Scientist: The target is 5-formyltetrahydrofolate cyclo-ligase from Bacteroidales: MDKKEIKKTIRKEIAHLKKNHTMEWQEKMSALILSKLEETDQFRNARSIAIYHAIPGEVQTESFINKWHKAKQLYLPVIENDFLKLQPYHGPDNLKAGVFGILEPASNHPVDVSDISLIIVPGVAFDKNRNRMGRGKGYYDKLLKHSQACKIGICYEFQLIDEVPSESFDVPMDVVITESKVI

The starting minibinder is: SEVSQSEVKELADQWEEFVEDHGDRISSFPENAKKANEAYRQLRKNPDKVSEETFQTLKQLLEQFKKALQ

In silico complex, binder last:
């Protein structure tokens, strides 16, 4: 089985596991994970932080963004010209409707990744060597390759697997945090 | 509920599949993603008590994302 088929199998297994965990469980574990993140020196010392806005099944980040966007300069990812770019976040009042009636951030001046000291990274799976597997579109891989920022992956414990199929060009995380571990 | 449980399950499954395929793009629209996620959670948490408004919110956002992102 080649790496593409292995990754497909892992994605299906993780998706199945997500359905076996209630929304209440996910909210509780997300709070624990983000509390561990807040306790790290990497977070405490960072002034400019890239963080994703969670979608279903990811570690939930909305409360964290609301808590910290005035104390830290937060940047949210946006896809522009097949690259994941980082856009300043100043609060929900700076959003506007886009071409299709979908709200977009009001600021459209993306920042070069070199200005960011910490990137909080989602993924489908991580392993104990801090390798990351994403959705297969390569957006984070391109962003992380060109960044000197500290890279902290966050995930639920069930997303921490024995081995991520990785290539030499893949970027490992500096830290991975689950509800039970910091590795 | 104004909407059948089978319709609720089908829409929730469609959103999950779309998120799996397009999650990184959806995250670029955080307020629409938030609205969709809130509706999705209601469909899963209380499938027998989903209002027509909540159902249509997720359905319309899914259709808008499909048009914009596919």

Colleague: All the structures and effects here are computed predictions, assessed at the binding interface, rather than measurements.

Scientist: What does Ala68→Lys do in the binder's third helix?

Colleague: It is predicted to be neutral. Neither version settles into a reliable position on the target, so the starting design remains the parent sequence.

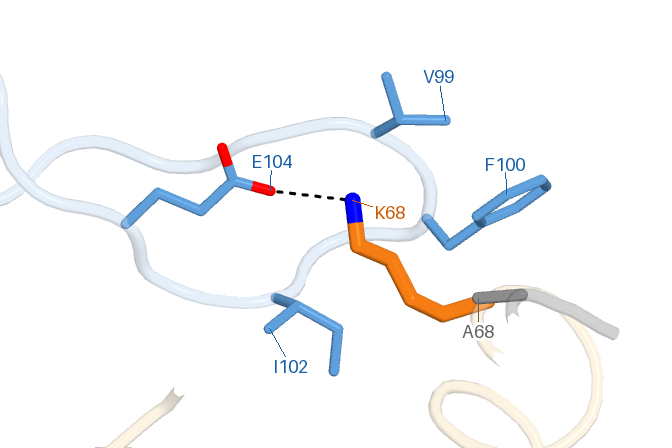
Binder Ala68→Lys with target Val99, Phe100, Ile102 and Glu104; old side chains are gray, new ones orange and target residues blue. Each close-up shows one of several predicted models, with close polar atoms joined by dashes; only those that persist from model to model count as bonds in the text.

Scientist: And Glu20→Ser with Asp21→Met, in the first helix?

Colleague: Predicted affinity decreases, and the pair is dropped. Two negative charges go, but the placement stays uncertain, so contacts cannot explain the decline.

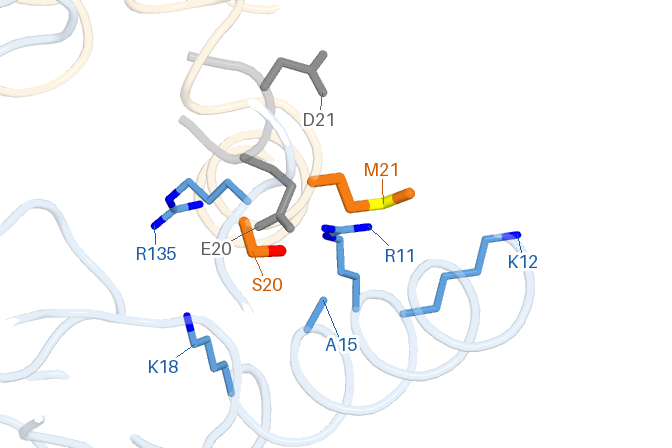
Binder Glu20→Ser and Asp21→Met with target Arg11, Lys12, Ala15, Lys18 and Arg135.

Scientist: What about Asp24→Trp in the first helix and Lys35→Arg in the second?

Colleague: Together they are expected to hurt. One trades an acid for a bulky aromatic and the other preserves a positive charge, but no dependable complex emerges to show which matters.

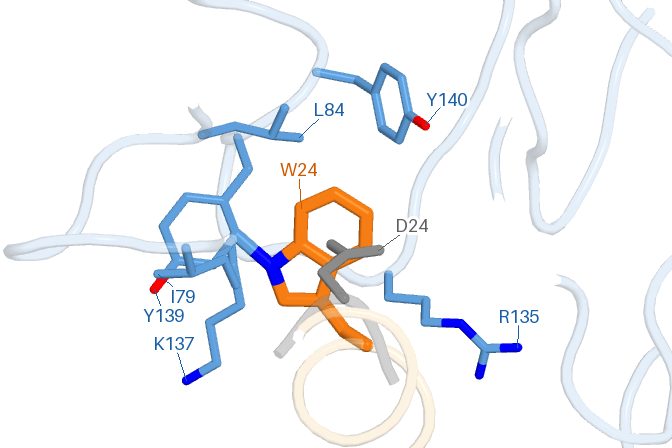
Binder Asp24→Trp with target Ile79, Leu84, Arg135, Lys137, Tyr139 and Tyr140.

Scientist: How does Asn37→Gln fare, in the second helix?

Colleague: Predicted affinity is about the same. The amide gains reach, but the binding arrangement is still unresolved, and the parent sequence stays.

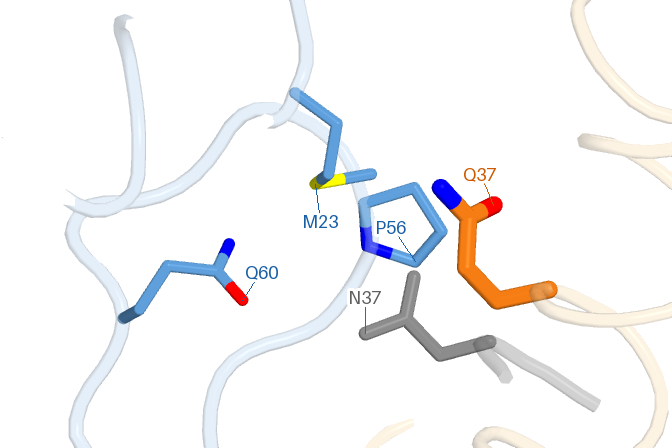
Binder Asn37→Gln with target Met23, Pro56 and Gln60.

Scientist: And Gly23→Leu with Arg25→Ala?

Colleague: This design is predicted to bind more weakly and is set aside. Both residues generally suit a helix, yet there are still no trustworthy contacts to interpret.

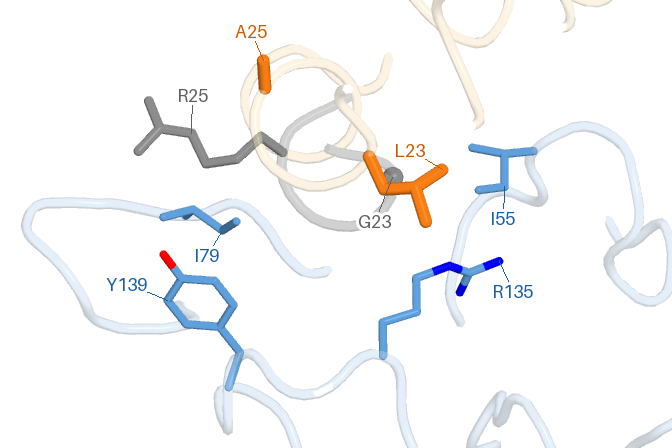
Binder Gly23→Leu and Arg25→Ala with target Ile55, Ile79, Arg135 and Tyr139.

Scientist: What about Val19→Thr with Arg25→Gln, both in the first helix?

Colleague: Predicted affinity increases, and this becomes the parent sequence. The binder now has a defined position: its Thr19 rests against target Ile55 and makes a backbone hydrogen bond with target Arg135, while its Gln25 lies against target Ile79 and Tyr139. Threonine keeps valine's branched shape, and neutral glutamine may suit that partly nonpolar patch better than arginine, though neither substitution can be credited alone.

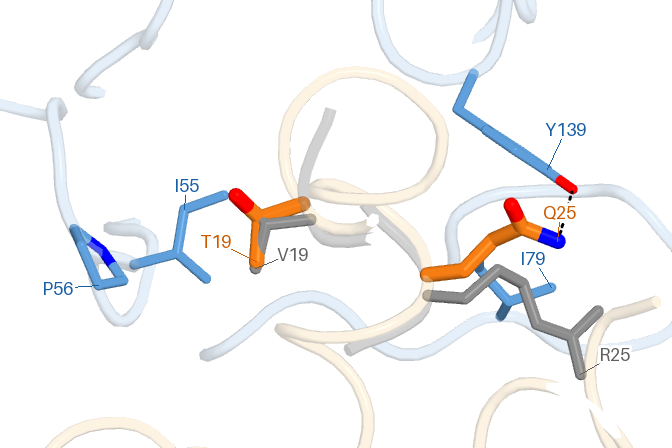
Binder Arg25→Gln and Val19→Thr with target Ile55, Pro56, Ile79 and Tyr139.

Scientist: What does Gln64→Lys do in the third helix?

Colleague: The predicted effect is negligible. Glutamine grazes target Ile102 and lysine leans on it more fully, but that brings no clear gain, so Gln64 stays.

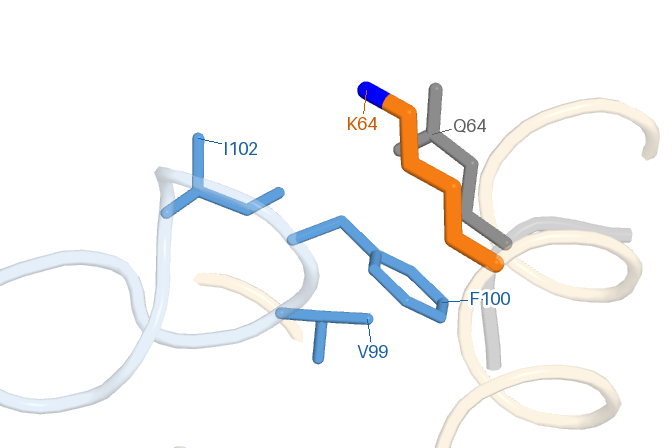
Binder Gln64→Lys with target Val99, Phe100 and Ile102.

Scientist: And Gln25→Pro with Glu31→Asp?

Colleague: Predicted affinity decreases sharply, so both are rejected. In the parent sequence, Gln25 meets target Ile79 and Tyr139, and Glu31 meets target Leu95; afterwards the binder has no reliable placement. Proline could distort the first helix, and the shorter aspartate could fall short of the leucine.

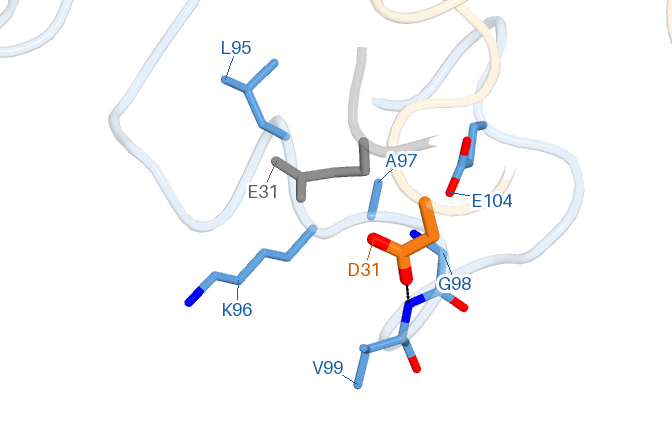
Binder Glu31→Asp with target Leu95, Lys96, Ala97, Gly98, Val99 and Glu104.

Scientist: What about Phe29→Arg, in the loop between the first two helices?

Colleague: It is predicted to be neutral and is not kept. Both side chains lie against target Ile102, so arginine's long carbon stem may stand in for the ring. Contacts shift elsewhere, including a new salt bridge from binder Arg41 to target Glu62, without net benefit.

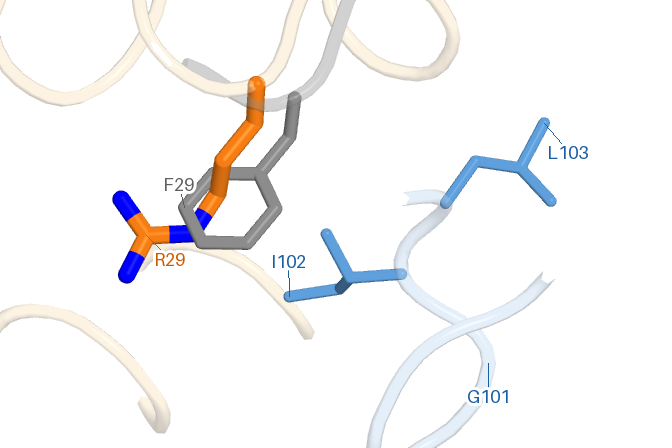
Binder Phe29→Arg with target Gly101, Ile102 and Leu103.

Scientist: And Asp21→Ser with Lys34→Glu?

Colleague: The predicted effect is negative, leaving the parent sequence unchanged. Binder Asp21 only brushes target Lys137, whereas binder Lys34 forms a salt bridge with target Glu62. The placement becomes uncertain after the substitutions. Setting one acid against another is a plausible cause, though it isn't tested separately.

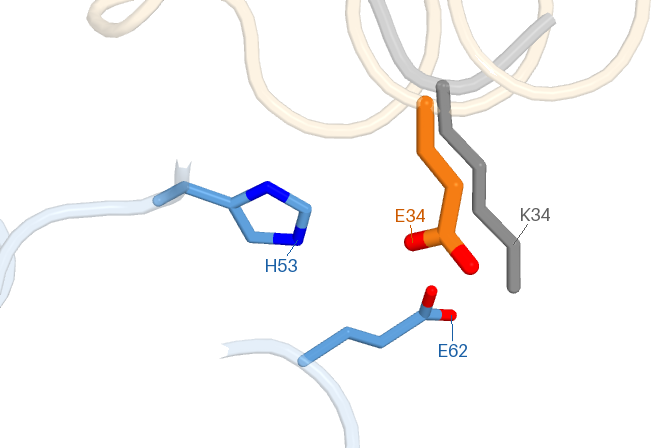
Binder Lys34→Glu with target His53 and Glu62.

Scientist: What happens with Asn37→Gln and Ala68→Lys together?

Colleague: This design is predicted to bind much more tightly and becomes the parent sequence. Binder residue 37 moves from target Pro56 to Ala54 and Ile55, while binder Trp15 and Thr19 gain contact with Pro56. Binder residue 68 goes from skimming target Ile102 to skimming Glu104. Binder Ser28 also reaches target Ile79, although Ser27 and Pro30 let go of target His53.

Glutamine's extra length may let the helices seat better. Each substitution is predicted to be neutral in the starting design, so the gain may need both, or an interface that is already established.

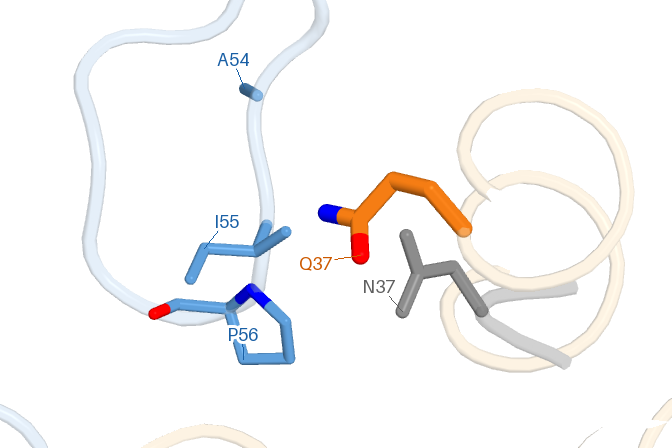
Binder Asn37→Gln with target Ala54, Ile55 and Pro56.

Scientist: And Phe29→Lys with Lys68→Trp?

Colleague: They are predicted to be strongly deleterious and are discarded. Binder Phe29 lightly touches target Leu103 and Glu104, and binder Lys68 is near that same glutamate; neither replacement holds a lasting contact. Binder Trp15 also leaves target Pro56, and binder Asp13 pairs with target Lys19, suggesting that the whole binder shifts.

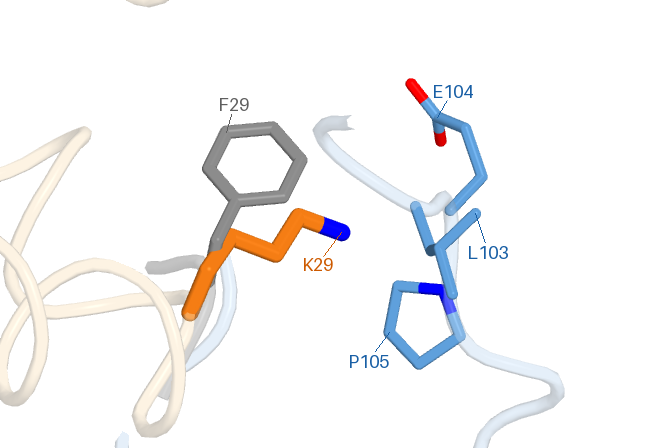
Binder Phe29→Lys with target Leu103, Glu104 and Pro105.

Scientist: What does Pro30→Gly do, at the start of the second helix?

Colleague: Predicted affinity decreases steeply, so proline stays. It sits against target Leu76, while the glycine design has no well-defined position. Losing the ring removes both a nonpolar surface and a backbone restraint, and either could matter.

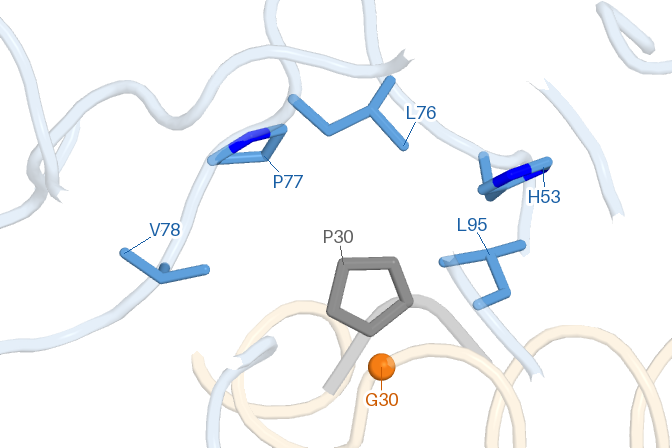
Binder Pro30→Gly, laid onto the earlier design's pose, with target His53, Leu76, Pro77, Val78 and Leu95.

Scientist: And Gln64→Gly?

Colleague: It is expected to help, and joins the parent sequence. Glutamine just reaches target Gly101, and glycine just reaches Phe100 and Ile102. The gains lie elsewhere: binder Lys67 settles on target Phe100, and binder Glu16 forms a salt bridge with target Lys18. Removing the side chain may make room for the target's loop, consistent with lysine offering no predicted gain here.

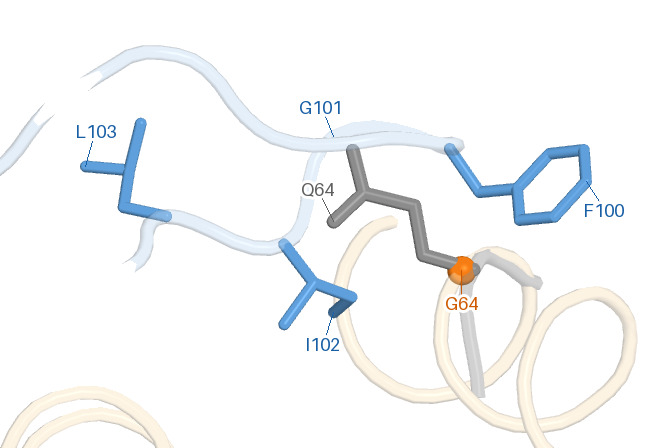
Binder Gln64→Gly with target Phe100, Gly101, Ile102 and Leu103.

Scientist: What about Phe29→Lys with Arg41→Met?

Colleague: The pair is predicted to bind more weakly and is not adopted. Binder residue 29 exchanges packing on target Ile102 for a salt bridge with Glu104. Binder Met41 lies against target Met23, Glu27 and Gln60, but cannot make arginine's salt bridges to Glu27 and Glu62 or its hydrogen bond to Gln60. That loss probably matters, although lysine at 29 may share the blame.

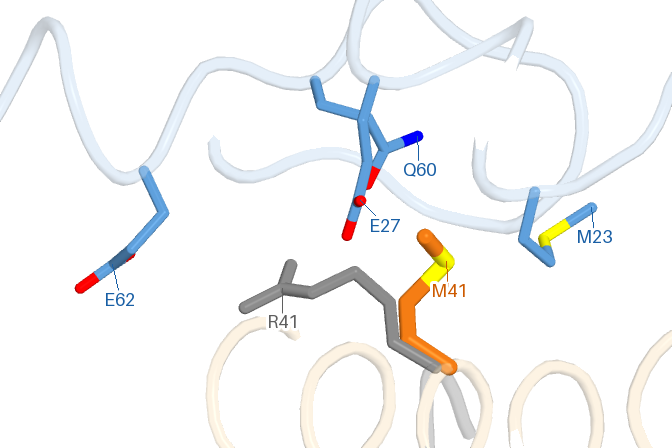
Binder Arg41→Met with target Met23, Glu27, Gln60 and Glu62.

Scientist: And Ser28→Ala with Gln56→Asn?

Colleague: The predicted effect is positive, and both enter the parent sequence. Binder residue 28, ending the first helix, sits against target Val78 and Ile79 before and after. Binder residue 56, in the third helix, has no persistent contact either way. Removing a hydroxyl from a hydrophobic spot is the likelier explanation, but the pair is never separated.

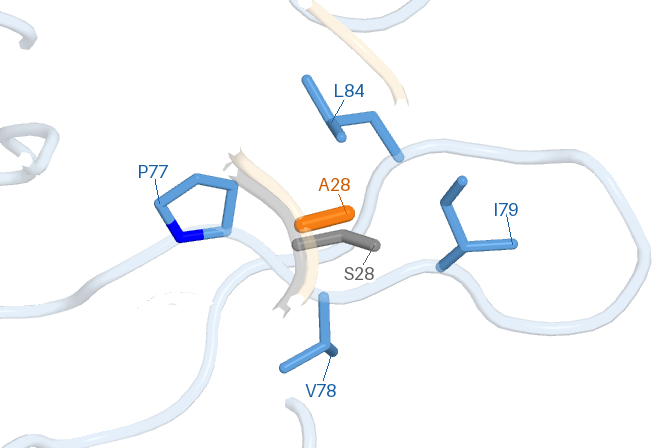
Binder Ser28→Ala with target Pro77, Val78, Ile79 and Leu84.

Scientist: What does Asp24→Val do?

Colleague: Predicted affinity decreases greatly, so aspartate is retained. It forms a salt bridge with target Arg135 and lies against Tyr139 and Tyr140. Valine touches target Ile79, Leu84 and Tyr139 instead. Binder Glu20 switches from target Lys18 to Arg135, and binder Thr19 loses its hydrogen bond there. The aspartate seems to organize a polar network that hydrophobic contact cannot replace.

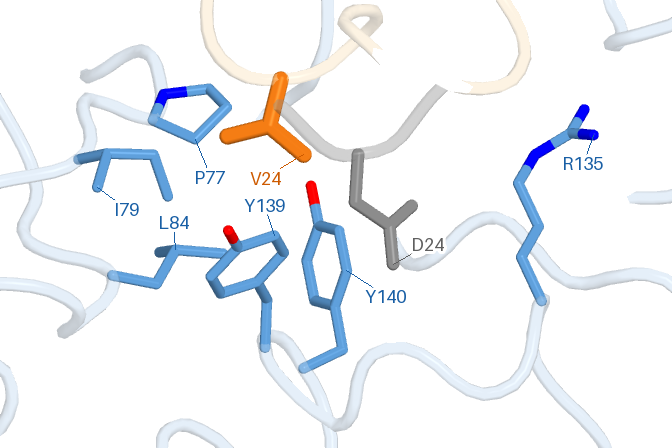
Binder Asp24→Val with target Pro77, Ile79, Leu84, Arg135, Tyr139 and Tyr140.

Scientist: And Ala28→Glu?

Colleague: It is expected to hurt badly and is rejected. Alanine fits against target Val78 and Ile79, whereas glutamate leaves the binder without a reliable placement. A larger, charged side chain is probably hard to bury there.

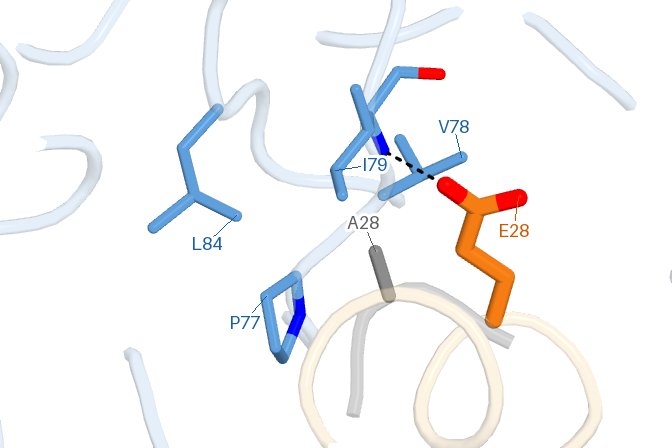
Binder Ala28→Glu with target Pro77, Val78, Ile79 and Leu84.

Scientist: Which design comes out best overall?

Colleague: The one carrying Val19→Thr, Arg25→Gln, Ser28→Ala, Asn37→Gln, Gln56→Asn, Gln64→Gly and Ala68→Lys. It is predicted to bind far more tightly than the start, with a confidently modelled interface: SEVSQSEVKELADQWEEFTEDHGDQISAFPENAKKAQEAYRQLRKNPDKVSEETFNTLKQLLEGFKKKLQ

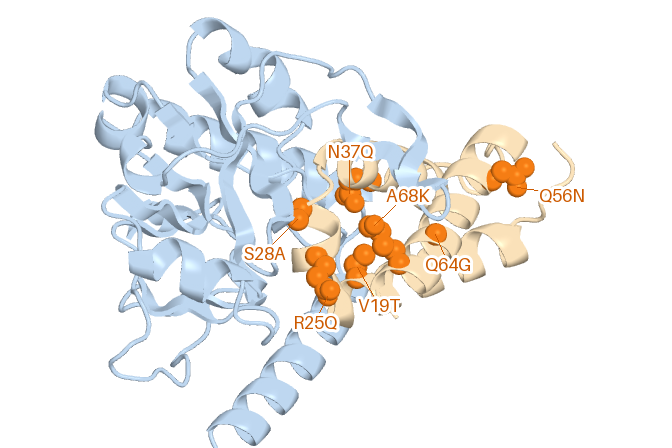
The final complex, with the target pale blue, the binder pale orange and side chains differing from the start as orange spheres.

Scientist: So what does this target want from a binder?

Colleague: The predictions favor a snug nonpolar contact surrounded by matched charges. Along the target's strands, that means a small binder residue such as Ala28 against Val78 and Ile79, Pro30 against Leu76, and neutral Gln25 beside Ile79 and Tyr139. Binder Trp15, Thr19 and Gln37 cover the target loop from Ala54 to Pro56.

For charges, they favor binder Asp24 facing target Arg135, and binder Arg41 facing target Glu27 and Glu62, with Lys34 and Lys45 alongside. Binder Phe29, Phe65 and Lys68 meet target Ile102, Lys68 also pairs with target Glu104, and binder Gly64 appears to leave room for that stretch.

The predictions argue most directly against valine at binder position 24, glutamate at 28 and glycine at 30. With less certainty, because they come in pairs, they also disfavor proline at 25, aspartate at 31, an acid at 34, lysine at 29, methionine at 41 and tryptophan at 68.